Side-chain edits in a minibinder against a DUF424 protein

The target was the DUF424 domain-containing protein of a Candidatus Woesearchaeota archaeon.

Target sequence: MSSLRFKMKLVVKVHSKDGKTLVAVCDKDLLGSVFEEGDRILDLSGDFYDGDEMSEEEAGDLIRNADIVNLVGVNAVKVGVDDDIIDEDAVQTVEGVPYAIGIVIEDE

Starting binder sequence: KKQILRAGNRRVEITEEAPGKYLIDYIVNGKTVIQFKDEGEKVILYFLEKKGVAYFIVPKKNTTDFDLYTIDLEKEELKLN

Modelled complex:
Amino acid sequence: MSSLRFKMKLVVKVHSKDGKTLVAVCDKDLLGSVFEEGDRILDLSGDFYDGDEMSEEEAGDLIRNADIVNLVGVNAVKVGVDDDIIDEDAVQTVEGVPYAIGIVIEDE
Amino acid sequence: KKQILRAGNRRVEITEEAPGKYLIDYIVNGKTVIQFKDEGEKVILYFLEKKGVAYFIVPKKNTTDFDLYTIDLEKEELKLN
Repeated sequence: MSSLRFKMKLVVKVHSKDGKTLVAVCDKDLLGSVFEEGDRILDLSGDFYDGDEMSEEEAGDLIRNADIVNLVGVNAVKVGVDDDIIDEDAVQTVEGVPYAIGIVIEDE
Repeated sequence: KKQILRAGNRRVEITEEAPGKYLIDYIVNGKTVIQFKDEGEKVILYFLEKKGVAYFIVPKKNTTDFDLYTIDLEKEELKLN
């Protein structure tokens, strides 16, 4: 049963290396799934996405301060698009599930 | 196992040679022009042909560490960020 409630739609995990942060954001109801379409694979299993439940508002605060954002799902990608963190042209889909990467500081 | 992504005259192959050990090939016109290896939980690929770039994220097991690789598709250059 998927949840469409406003509160905790997302799961967020923060990764770090050498002072850089990568924030992985996944729609809660997609966690643990693997999607495949043609040559493309979207693998939401394992530890990478398995973080803390958050609202879209809380996740937005984290991605605005991240060096890299990795977004999977309609709600996660919408947060990134609404904040201009990801380019709509760079959003990809597998089995109708949108996903995108944003590199926020690459020119600064 | 092997993941293959094809886009026109370009191809990316991600081969898990042993558990958690990956070989990545970027192939243009049937010839490997970049090859690199890494270890981690998985390889996450973003192939953005319209932007002329491919990103590879390799998260590490049991930690929040990761590697980020960028391939410039036209220049055929690899960068570890």

No experiment stands behind the structures or binding outcomes described here; all are predictions.

The first design carried R6→E + Y46→Q. Binder R6 had formed a salt bridge with target D39, and Y46 had lain against target N70, Y99, A100 and I101. The pair was classed as enhancing predicted affinity and became the parent sequence. E6 made no lasting contact, but binder I4 gained a backbone hydrogen bond to D39, and Q46 bonded to target Q92 and the backbone of A90 and I101. A flexible amide may suit these polar groups, though neither edit was tested alone.

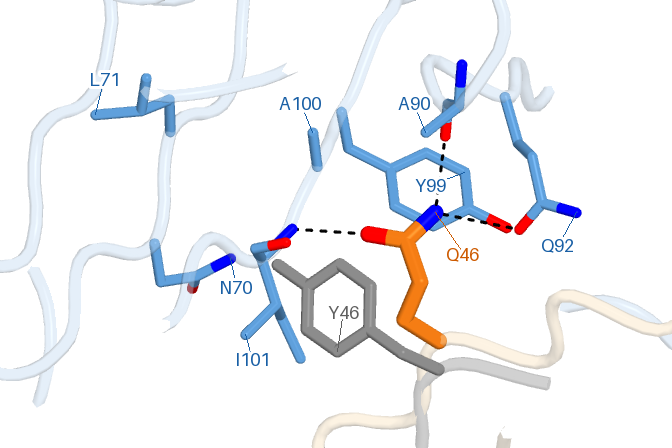
Y46→Q near target N70, A90, Q92 and I101, with the old side chain gray, the new one orange and target residues blue. Only one of the repeated predictions is pictured each time, with dashes for its possible hydrogen bonds; the discussion ignores those that don't recur across predictions.

In F47→N + D67→W, binder F47 had bonded through its backbone to target Q92, and D67 had paired with target K17. This binder was predicted to stick far worse than the parent sequence. N47 lost the bond, and W67 merely rested on K17. The missing charge pair, or asparagine's poor fit to a strand, could be responsible.

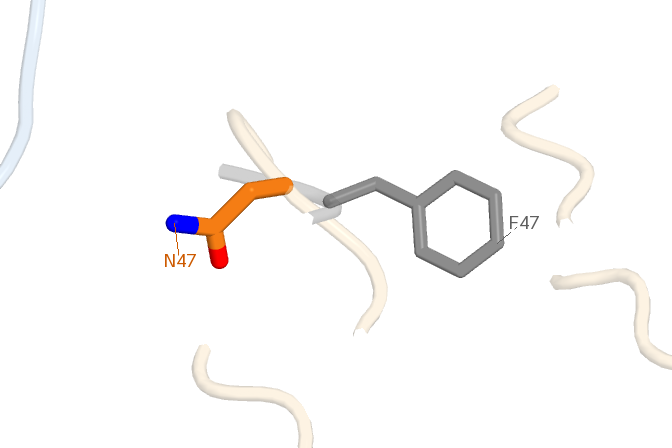
F47→N, with no target residue near enough to draw.

L5→D + T70→I replaced a leucine touching target R40 and a threonine with no stable contact. With these edits, the modelled complex was weaker. Neither new residue engaged the target, and binder Q3 and I4 lost contacts, suggesting that aspartate loosened the first strand.

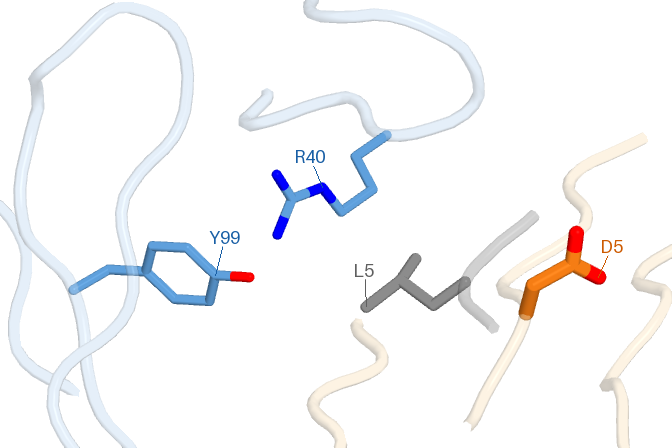
L5→D with target R40 and Y99.

Before K1→N + F47→Q, binder K1 had contacted target E36 and I41, and F47 had bonded to target Q92. The edits rendered the binder far less potent in predicted binding. N1 disengaged and Q47 only grazed Q92. Although the original bond used the backbone, a hydrophobic side chain may help hold that backbone in place.

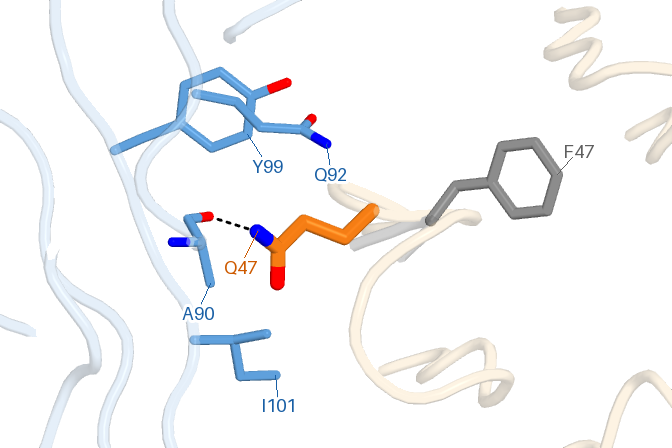
F47→Q with target A90, Q92, Y99 and I101.

E41→S + L45→Y altered a glutamate bonded to the backbone of target D47 and F48, and a leucine that brushed target Y99 and I101. The prediction was roughly affinity-neutral, and the parent sequence stayed. S41 let go of the target loop, while Y45 bonded to the backbone of target I41. That gain, or relief of repulsion from D47, may have offset the loss.

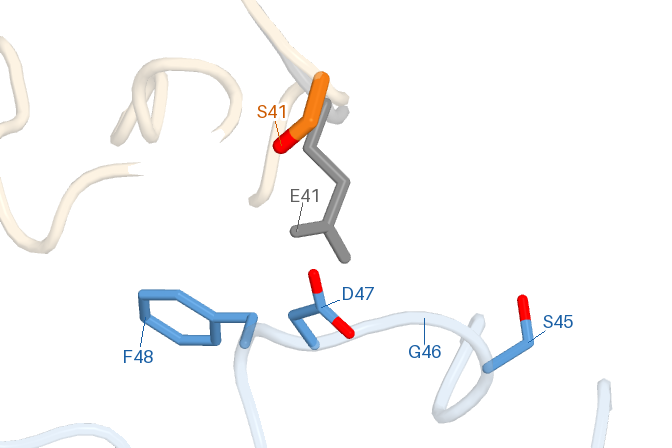
E41→S beside target S45, G46, D47 and F48.

In L48→A + K50→Y, binder L48 had rested on target A90 and Q92, while K50 had no regular partner. The design was expected to stick far worse than the parent sequence. Y50 reached A90, but A48 lost both contacts, probably because a methyl group was too short.

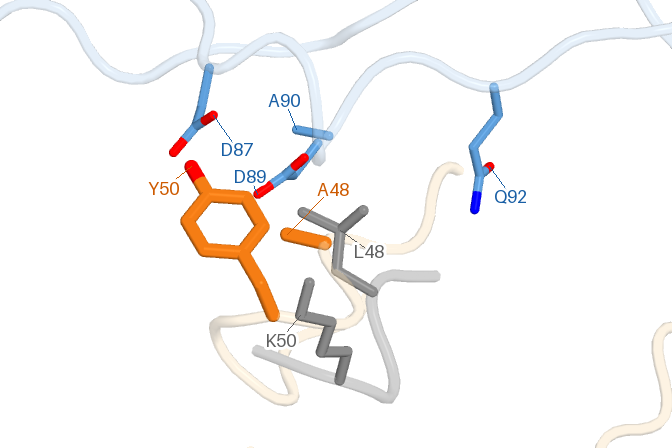
L48→A + K50→Y with target D87, D89, A90 and Q92.

F66→E + L68→A changed a ring lying across target H15, S16, K17, L22 and I68, and a leucine touching target I68 and I103. The computed complex was far weaker, and the binder could not be placed reliably. Stripping nonpolar cover from this patch while adding a charge was the likely cause.

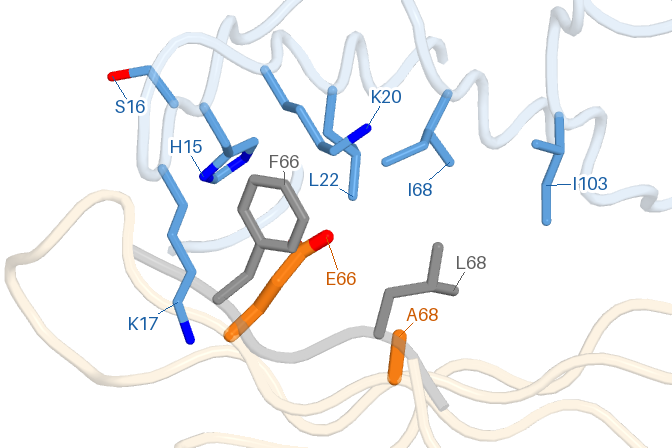
F66→E + L68→A, overlaid on the parent sequence's pose, with target H15, K17, L22, I68 and I103.

Before Y55→I + T64→S, binder Y55 had touched target I101 and I103, and T64 had touched target H15 and bonded to the backbone of S16. The edits left predicted potency about the same and were not kept. I55 met the same isoleucines and S64 retained the backbone bond, so the aromatic ring appeared dispensable.

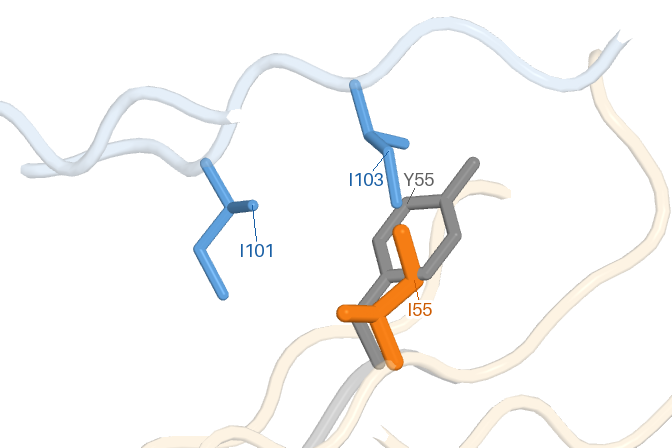
Y55→I with target I101 and I103.

E41→T + D65→L replaced the glutamate on target G46, D47 and F48 and an aspartate against target K17. The pair was classed as sharply reducing predicted affinity. T41 lost the loop contacts, L65 only skimmed target S16, and binder T64 lost its bond to S16. Loosening two loops together may explain the size of the drop.

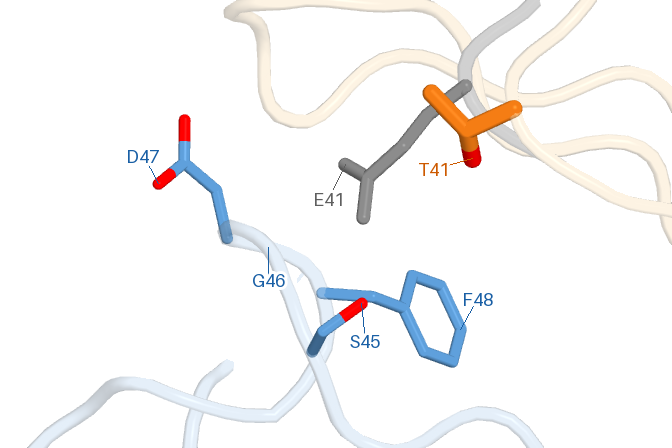
E41→T with target S45, G46, D47 and F48.

F47→M + F66→R exchanged two phenylalanines, the first bonded to target Q92 and the second covering the patch around target L22 and I68. This binder was predicted to hold far less well than the parent sequence, and no dependable binding geometry emerged. Arginine, like glutamate, plausibly suited that patch poorly, but methionine's share could not be separated.

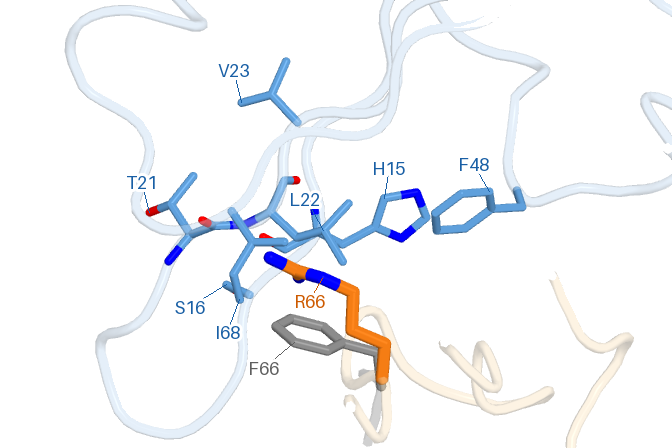
F66→R, overlaid on the parent sequence's pose, with target H15, S16, L22, F48 and I68.

In I4→F + L48→M, binder I4 had shared a backbone bond with target D39, and L48 had touched target A90 and Q92. With both edits, the modelled complex was far weaker. The binder shifted: F4 touched D39 without the bond, M48 lay on target A90, A100 and I101, and binder E41 and K42 lost hydrogen bonds. New bonds formed elsewhere but apparently did not make up for the altered fit.

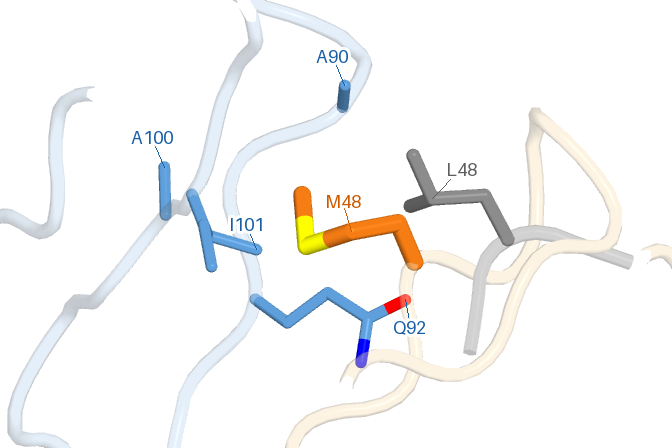
L48→M with target A90, Q92, A100 and I101.

I4→N + I57→V changed the isoleucine at target D39 and another nestled among target L22, F48 and I101. The edits rendered the binder less potent in the prediction. N4 kept the backbone bond and added a hydrogen bond to D39, whereas V57 no longer reached I101. Poorer filling of this hydrophobic site was a plausible cause.

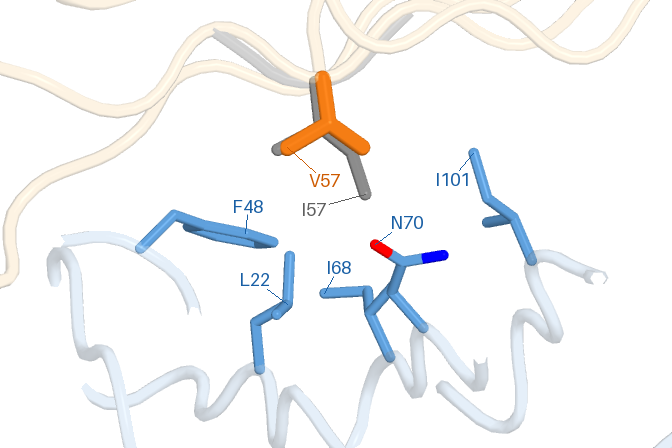
I57→V among target L22, F48, I68, N70 and I101.

Before K51→R + D65→T, binder K51 had formed salt bridges with target D87 and D89, and D65 had leaned on target K17. The computed effect was about affinity-neutral, leaving the parent sequence in place. R51 preserved both bridges, as its charge would suggest, and T65 lightly touched target S16 and K17.

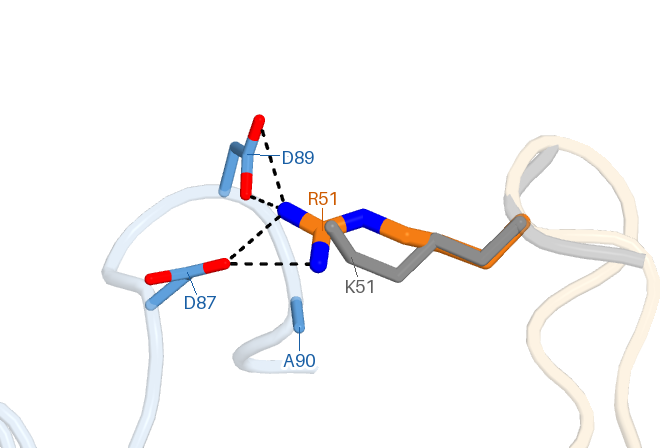
K51→R with target D87, D89 and A90.

K51→D + Y55→M reversed the charge facing target D87 and D89 and replaced the tyrosine on target I101 and I103. The binder was predicted to stick about as well as the parent sequence, which was retained. D51 moved against I103, and M55 touched target I68 and I103. Either the salt bridges mattered little or new packing compensated.

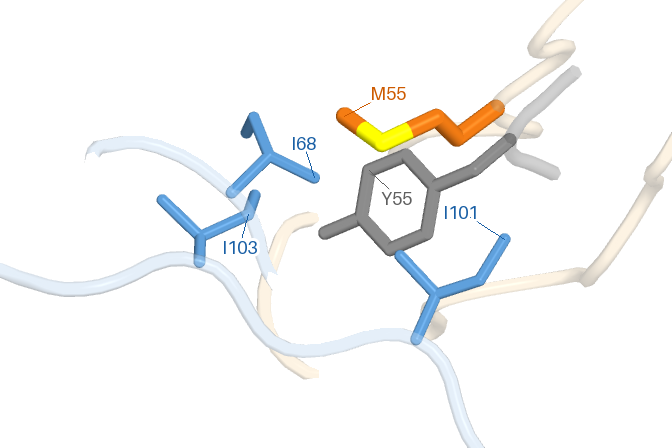
Y55→M with target I68, I101 and I103.

In F47→Y + T70→M, binder F47 had made its backbone bond to target Q92, and T70 had no lasting contact. The predicted complex was weaker. Y47 kept the bond and M70 stayed unengaged. Binder L5, Q46 and K51 lost interactions, but contacts at the edited sites did not explain the result.

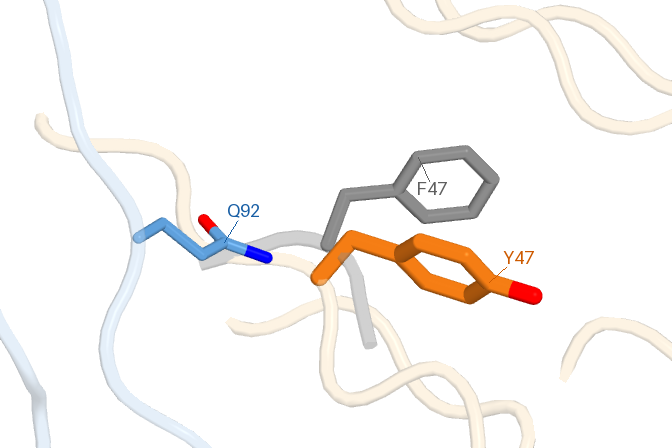
F47→Y with target Q92.

E41→K + K51→L replaced the glutamate bonded to target D47 and F48 and the lysine paired with target D87 and D89. The edits made the binder far less potent in modelled binding, with no trustworthy placement on the target. Each position had tolerated other edits, so these particular side chains, or the loss of both sets of polar contacts, may have been the cause.

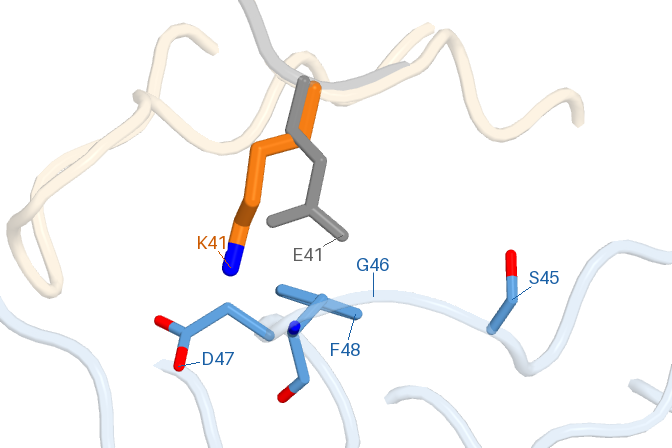
E41→K, overlaid on the parent sequence's pose, with target S45, G46, D47 and F48.

Before L68→F + N81→R, binder L68 had touched target I68 and I103, and the terminal N81 had no stable partner. The pair was classed as enhancing predicted affinity and entered the parent sequence. F68 covered the same isoleucines, R81 formed salt bridges with target E106 and D107, and binder I57 reached target N70. A broader nonpolar surface, complementary charge or both could account for the gain.

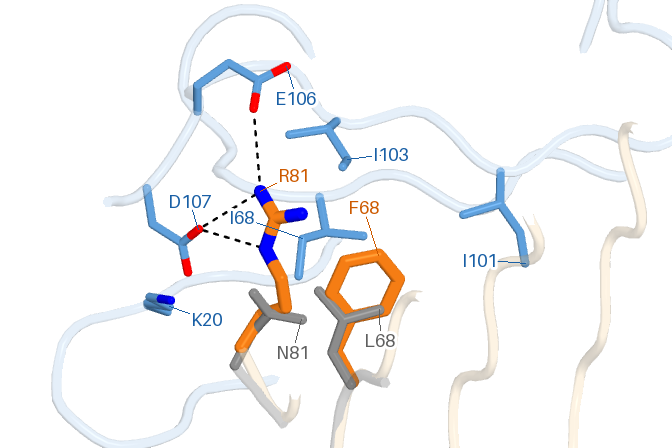
L68→F + N81→R with target I68, I103, E106 and D107.

L45→A + F47→L shortened a leucine that grazed target Y99 and I101 and replaced the phenylalanine bonded to target Q92. This binder was predicted to stick better than the parent sequence and succeeded it. Both positions kept their contacts, while binder Q46, between them, traded packing against I101 for Q92. Smaller nonpolar side chains may have let the strand settle, though the contacts gave no clear explanation.

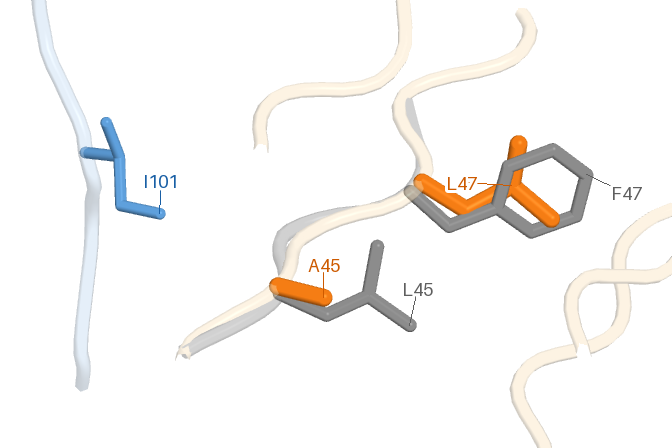
L45→A + F47→L with target I101.

In K51→D + R81→H, binder K51 had contacted target D87 and A90, while R81 by now only brushed target K20, I103, E106 and D107. The modelled complex was about as tight as before, and the edits were not kept. D51 and H81 made only glancing contact with target A90 and K17, respectively, suggesting that neither positive charge was essential.

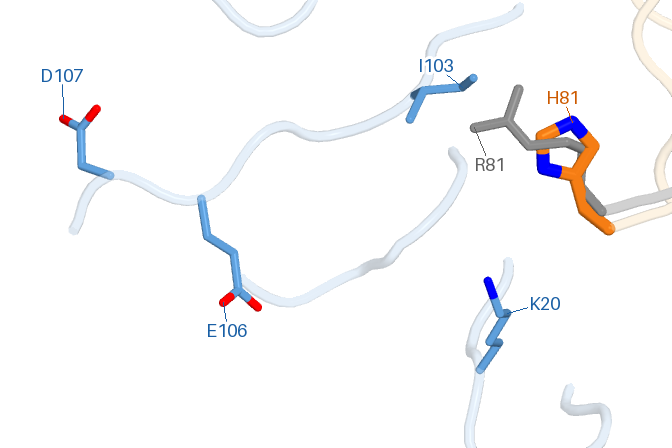
R81→H with target K20, I103, E106 and D107.

The best design overall carried R6→E + L45→A + Y46→Q + F47→L + L68→F + N81→R. It ranked far above the start in predicted binding, and its interface was modelled with confidence.

Final binder sequence: KKQILEAGNRRVEITEEAPGKYLIDYIVNGKTVIQFKDEGEKVIAQLLEKKGVAYFIVPKKNTTDFDFYTIDLEKEELKLR

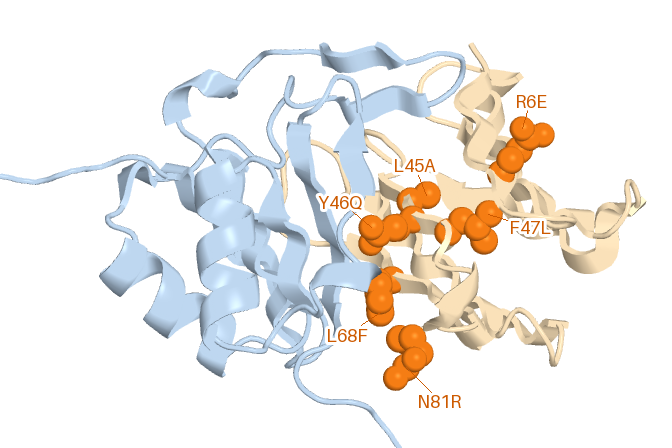
The whole final complex, with the target pale blue, the binder pale orange and side chains that differ from the start as orange spheres.

The predictions favored a binder that covered the target's hydrophobic surface: I57 on target L22, F48 and I101, F66 between target H15 and I68, and F68 on target I68 and I103. Binder position 55 accepted tyrosine, isoleucine or methionine. Beside target A90 and Q92, the preferred binder strand combined a small residue at 45, glutamine at 46 for hydrogen bonding, and leucines at 47 and 48. Hydrogen bonds from binder I4, E41, K42 and T64 to the target backbone completed the interface, whereas positive charge at binder 51 and 81 appeared optional.

Because edits came in pairs, the cautions are inferences. The predictions favored avoiding charge at binder 66, polar side chains at 47, alanine or methionine at 48, a shorter side chain at 57 and aspartate at 5. They also disfavored giving up the contacts of binder E41 together with those of another loop.